# A nanobody interface with a Gallaecimonas STAS domain

Target, a STAS domain-containing protein from Gallaecimonas: MSLDIRWQSPELQLAGTLDRNTVPGLWQRRASFVGLKTLAVNGLDKVDTAGLAVLLDLCERYPEVRVTGASERLKKLAELGDLEDILPIEHS

Starting nanobody: QVQLQESGGGLVQAGGSLRLSCAASGNTDGHLKEGWYRQAPGKEREFVASINFIGYTKYADSVKGRFTISRDNAKNTVYLQMNSLKPEDTAVYYCAVLAVPPDTEGGARTYWGQGTQVTVSS

The site combined a largely hydrophobic helical face (target T49, L52, A53, L56, L77 and L80) with loops bearing target R20, K46, D48, D82 and L83. Numbering runs sequentially along each chain, without an antibody scheme. All structures and binding outcomes were computed, not measured.

In the starting binder, CDR2 placed F53 against target A53 and L83, and I54 against target L56, L83 and I86. Binder K33 (CDR1) and K58 (CDR2) formed salt bridges with target D82, and binder D29 (CDR1) formed one with target R20. In CDR3, L98 rested on target L80.

## CDR2 and the helical face

In step 1, the S50G/P101V/T104I variant was assessed, and its predicted binding was on par with that of the starting design. In CDR2, G50 gave up serine's faint contact with target D82. In CDR3, V101 only grazed target R73, and position 104 stayed clear of the target. Binder F53 gained packing on target L52, but the substituted positions apparently contributed little, and the starting design was retained.

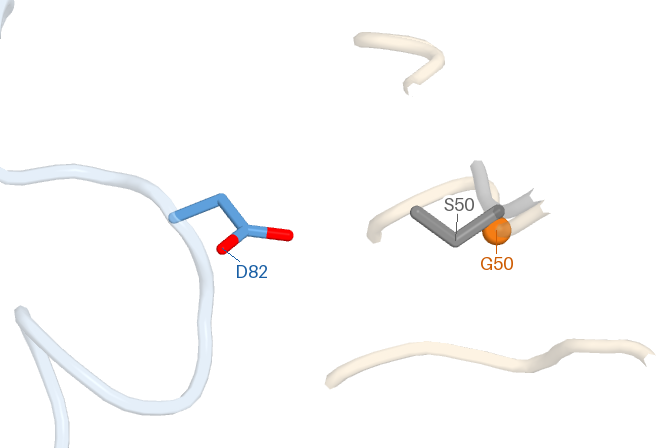
S50G beside target D82, with the old side chain gray, the new one orange and target residues blue. Dashes in these pictures mark polar contacts in a single prediction; the description keeps to bonds found in a majority of the models.

In step 2, S50G/F53W/V100I was a large predicted loss for binding. No reliable complex emerged. S50G had just been tolerated, which cast suspicion on the other substitutions. Tryptophan may have been too bulky for phenylalanine's place against target A53 and L83, although I100 in CDR3, where valine had grazed target R73 and L77, could not be excluded.

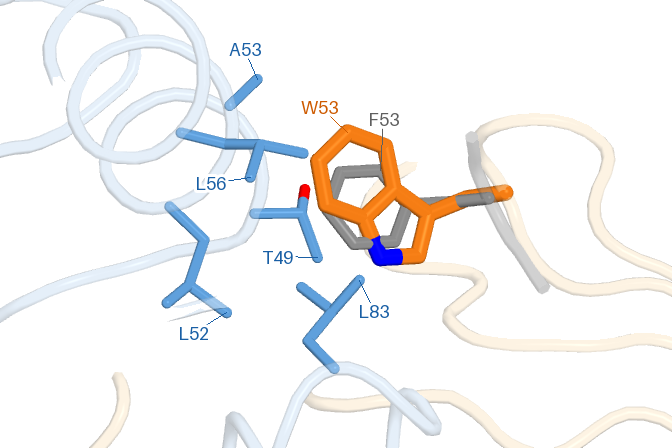
F53W with target T49, L52, A53, L56 and L83.

As a result of N52H/F53Y/P101I in step 3, predicted affinity fell sharply. The variant's placement was uncertain, so its contacts could not be read. Binder N52 had hydrogen-bonded to the backbone of target G81, a bond that histidine might not reproduce, while Y53 added a hydroxyl to a ring that had faced hydrophobic residues.

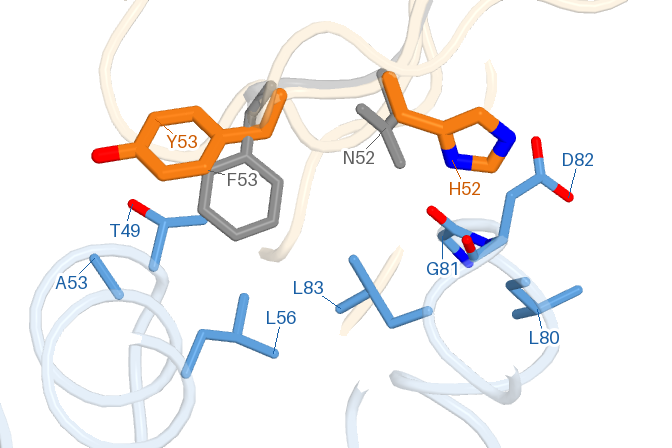
F53Y and N52H, laid onto the earlier design's pose, near target A53, G81 and L83.

In step 4, G30K/L32P/V100R greatly weakened predicted binding. The original residues had lightly touched the target: G30 at T49, L32 at T49, L52 and L77, and V100 at R73 and L77. With no dependable pose, the cause remained open. Proline could have distorted CDR1, or long cationic side chains could have suited this surface poorly.

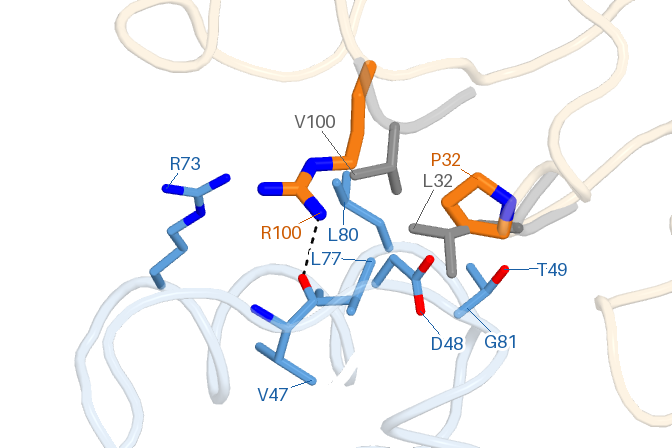
L32P and V100R near target T49, R73, L77 and L80.

Once D29F/F53Y/L98F was introduced in step 5, the nanobody became a far weaker binder in the prediction. Again there was no trustworthy complex. F29 could not keep the salt bridge to target R20, and F98 enlarged the residue facing target L80. F53Y was shared with step 3, making it a suspect, though it was never tested alone.

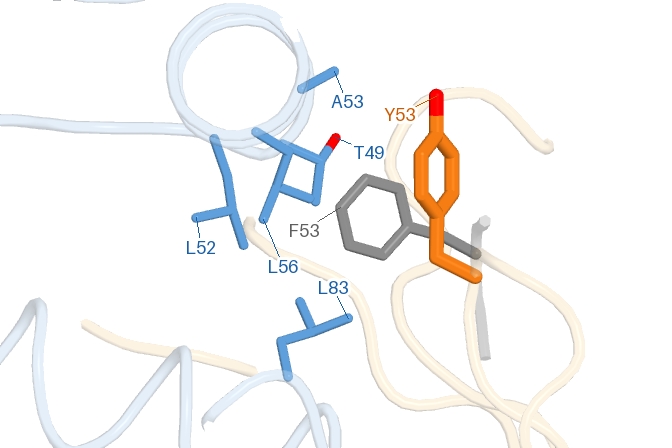
F53Y with target T49, L52, A53, L56 and L83.

## The charged loops

In step 6, the K58Y/D103G/T104V variant was assessed, and its computed binding was weaker than that of the best design so far, still the starting sequence. Y58 packed on target D82 but could not form lysine's salt bridge. G103 and V104 in CDR3 made only glancing contact with target K46, and binder I54 lost target I86. The missing charge pair was a plausible cause.

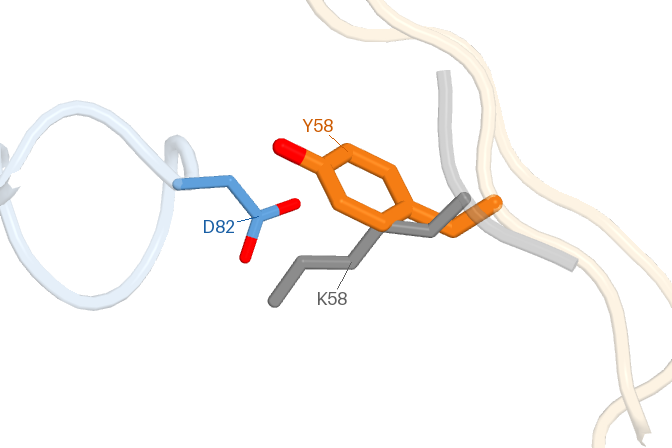
K58Y beside target D82.

In step 7, G30N/K33R/S50D was a predicted loss for binding. R33 kept the hydrogen bond to the backbone of target L80 but packed on G81 and lost the D82 salt bridge, so positive charge alone did not preserve that pairing. D50 put an acid where serine had brushed target D82, which may have been repulsive. N30 only skimmed target D48 and T49.

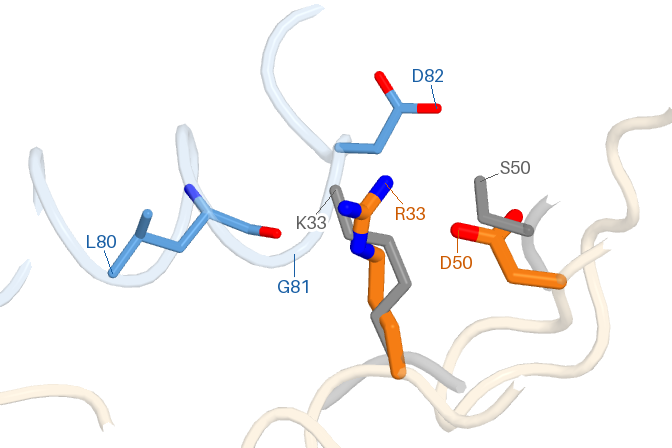
K33R and S50D near target L80, G81 and D82.

With D29H/L32V/D103Y in step 8, predicted affinity held roughly steady. H29 traded the salt bridge for hydrogen bonds to target R20 and D48. V32 packed on target L80, and Y103, at a previously unengaged position, packed on and hydrogen-bonded to target D19. These contacts may only have offset the lost salt bridge and binder I54's departure from target I86. The variant was not adopted.

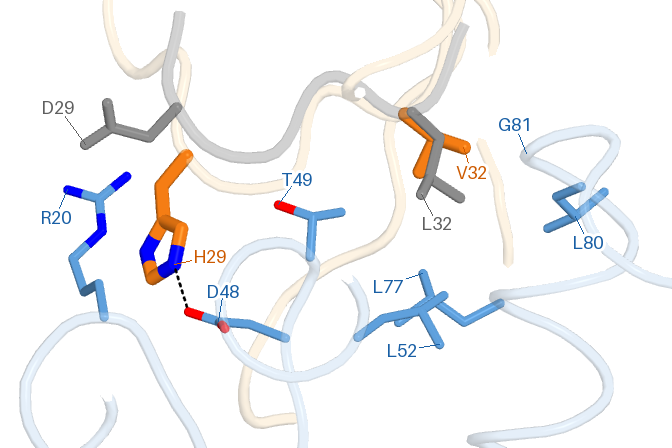
L32V and D29H near target R20, D48 and L80.

In step 9, G30N/P102D/T104P improved predicted binding. N30 hydrogen-bonded to target T49, which glycine had only grazed. Positions 102 and 104 had lacked steady contacts, but D102 now formed a salt bridge with target R20 and a backbone hydrogen bond to target K46, on which P104 packed. CDR3 thus appeared to gain a hold on the basic loop residues. G30N had also been in the weaker variant of step 7, so its value may have depended on context. All three substitutions were carried forward.

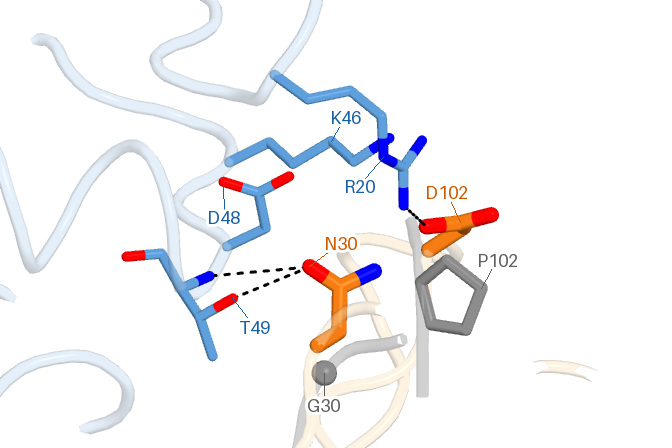
G30N and P102D with target R20, K46, D48 and T49.

## CDR3 and the helix bearing target R73 and L77

Once F53L/V100G/D102Y was introduced in step 10, the nanobody was predicted to bind far more weakly than the best design so far. F53 had by then covered target T49, L52, A53 and L83, whereas leucine merely brushed L56 and L83. G100 lost valine's packing on target L77, and Y102 packed on target R20 without aspartate's salt bridge or the backbone bond to target K46. Binder N30 and L32 also lost contacts, suggesting a general loosening.

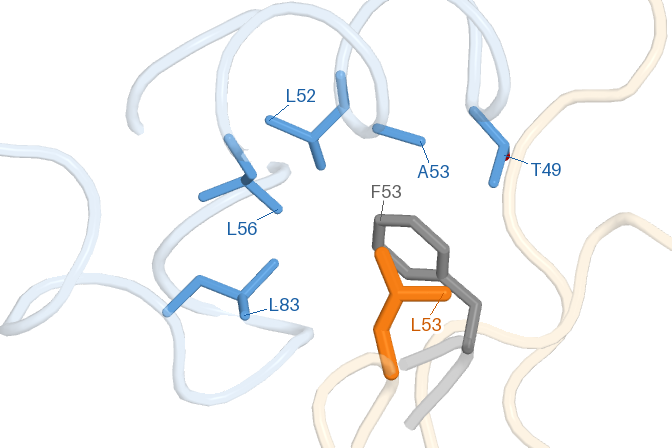
F53L with target T49, L52, A53, L56 and L83.

In step 11, the Y56R/L98I/V100I variant was assessed, and its predicted binding was stronger than that of the best design so far. Binder Y56 had retained only slight contact with target D82, while R56 formed a salt bridge with target D85 and packed on I86. I100 kept target L77 and also reached D48, but I98 touched target L80 less than leucine had. The added charge pair and packing probably outweighed that reduction, and all three were kept. V100I, also present in step 2, was therefore not harmful in every setting.

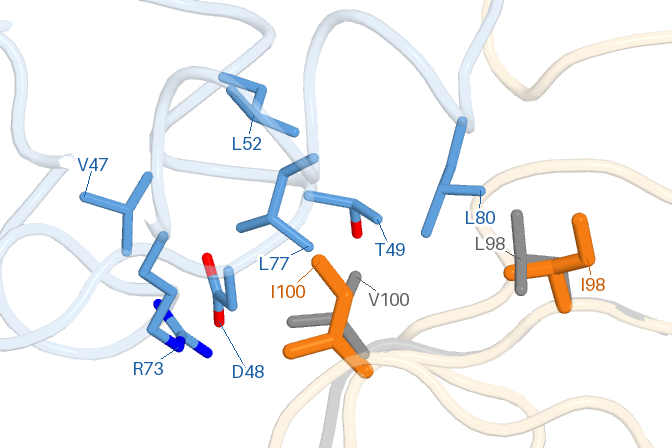
V100I and L98I near target D48, L77 and L80.

In step 12, E105R/G106I/G107P was a predicted gain for binding. The new CDR3 side chains explained little directly: R105 had no steady contact, I106 kept glycine's backbone hydrogen bond to target R73, and P107 only grazed R73. However, binder P104 gained a backbone hydrogen bond to target R73, and the contacts of binder D102 and P104 with target K46 reappeared. Replacing flexible glycines may have stiffened the loop in a suitable shape. This variant became the best design so far.

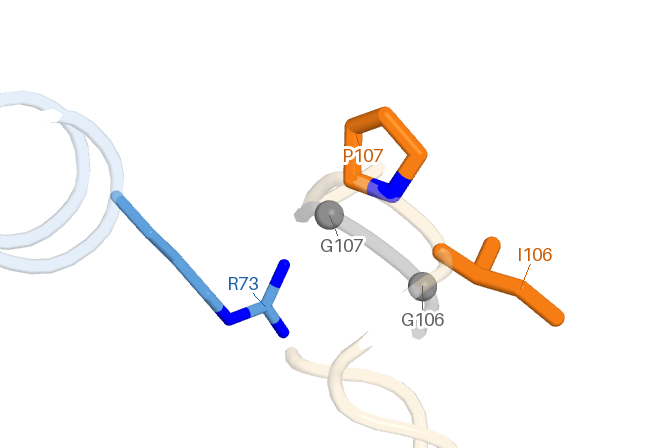
G106I and G107P beside target R73.

## Packing around target T49, L56 and L80

As a result of I54F/I98Q/P104G in step 13, expected affinity decreased greatly. F54 spread from target L56 onto A53 and L83, but polar Q98 nearly lost the packing on target L80. G104 kept the backbone bond to target R73 without packing on K46, and binder N30 lost target D48. Reduced packing and a looser CDR3 could both have contributed.

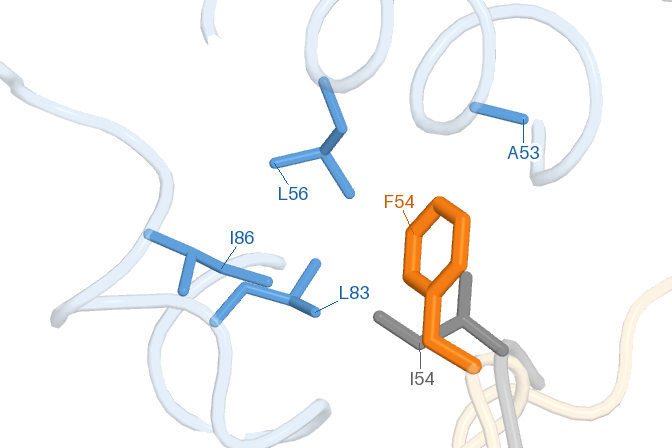
I54F with target A53, L56, L83 and I86.

In step 14, D29N/I54F/I98V weakened predicted binding. The contacts did not explain this. N29 grazed target R20, as aspartate by then did, V98 still packed on target L80, and F54 added target I86 to L56. Both variants containing F54 thus fared worse despite its wider contact, although its own effect was not isolated.

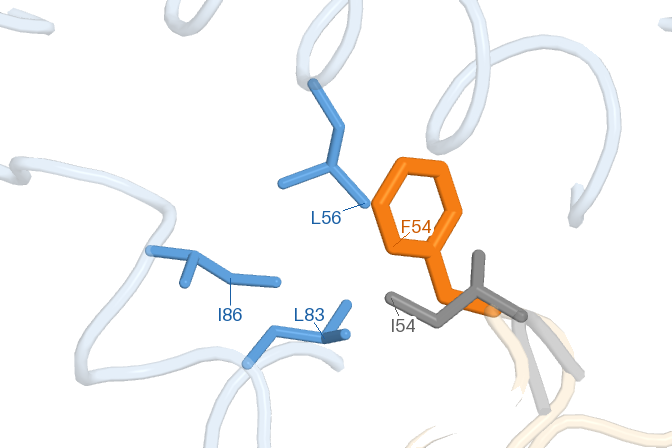
I54F with target L56, L83 and I86.

Once D29Y/F53L/D102S was introduced in step 15, the nanobody became a weaker binder in the model. Y29 packed on target R20 and made a backbone hydrogen bond to T49, but L53 kept only target T49 and L52, losing A53 and L83. S102 lost the backbone bond to target K46, and binder N30 and I54 lost contacts with target T49 and L56, respectively. As in step 10, leucine seemed unable to cover the ring's footprint.

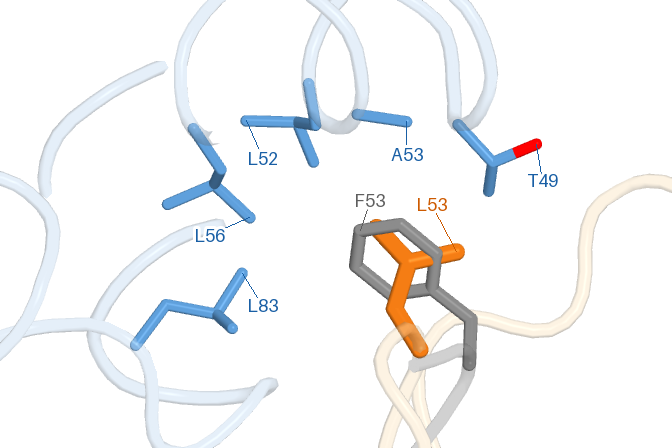
F53L with target T49, L52, A53, L56 and L83.

In step 16, the N30S/L32F/P107V variant was assessed, and its predicted binding was weaker than that of the best design so far. F32 added target T49, L52 and L83 to leucine's contacts with L77, L80 and G81, and V107 packed on target K76 and L77. However, S30 lost asparagine's hydrogen bonds to target T49 and packing on D48, while binder D102 and P104 lost their hold on target K46. Extra hydrophobic contact apparently did not compensate.

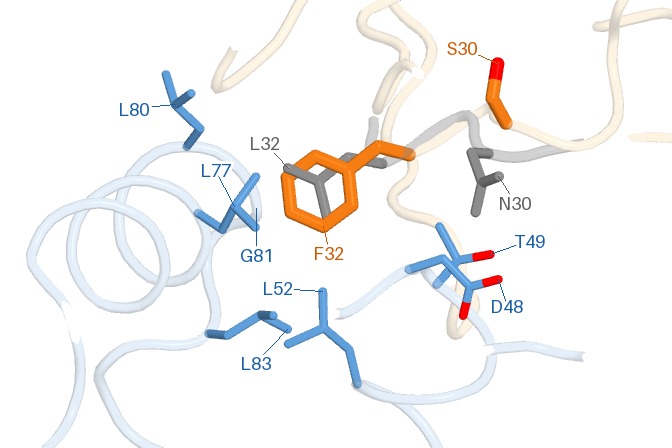
L32F and N30S near target D48, T49, L77 and L80.

## The resulting interface

The best design overall came from step 12 and combined the substitutions of steps 9, 11 and 12. It was predicted to bind far better than the starting nanobody, with a confidently modelled interface.

Final sequence: QVQLQESGGGLVQAGGSLRLSCAASGNTDNHLKEGWYRQAPGKEREFVASINFIGRTKYADSVKGRFTISRDNAKNTVYLQMNSLKPEDTAVYYCAVIAIPDDPRIPARTYWGQGTQVTVSS

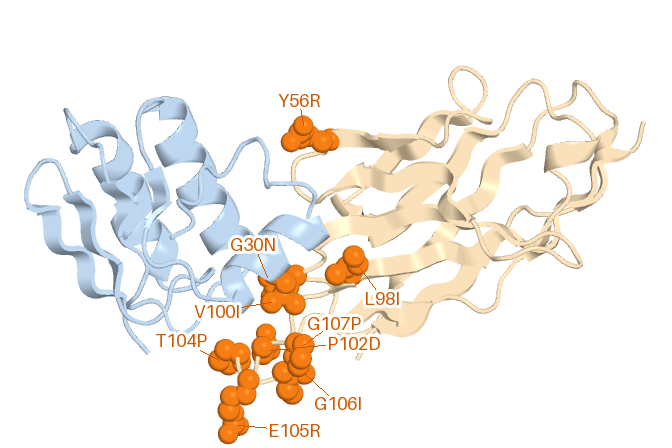
The final complex, with the target pale blue, the binder pale orange and side chains that differ from the start as orange spheres.

Because substitutions were made in groups, individual preferences remained inferences. On the hydrophobic face, the predictions favored binder F53 over target T49, L52, A53 and L83, surrounded by aliphatic residues: L32 against target L77 and L80, I54 against target L56, I98 against target L80, and I100 against target D48 and L77.

Around that core, they favored cations facing the acidic loop, with binder K33 and K58 at target D82 and binder R56 at target D85. They also favored binder N30 and N52 for hydrogen bonds to target T49 and G81, and a CDR3 with D102, P104, I106 and P107, shaped to present its backbone to target K46 and R73.

The predictions argued against replacing binder F53, losing salt bridges to target D82, putting polar residues or glycine at binder positions 98 and 100, and adding aromatic bulk at binder positions 32, 54 or 98 merely to enlarge the contact area.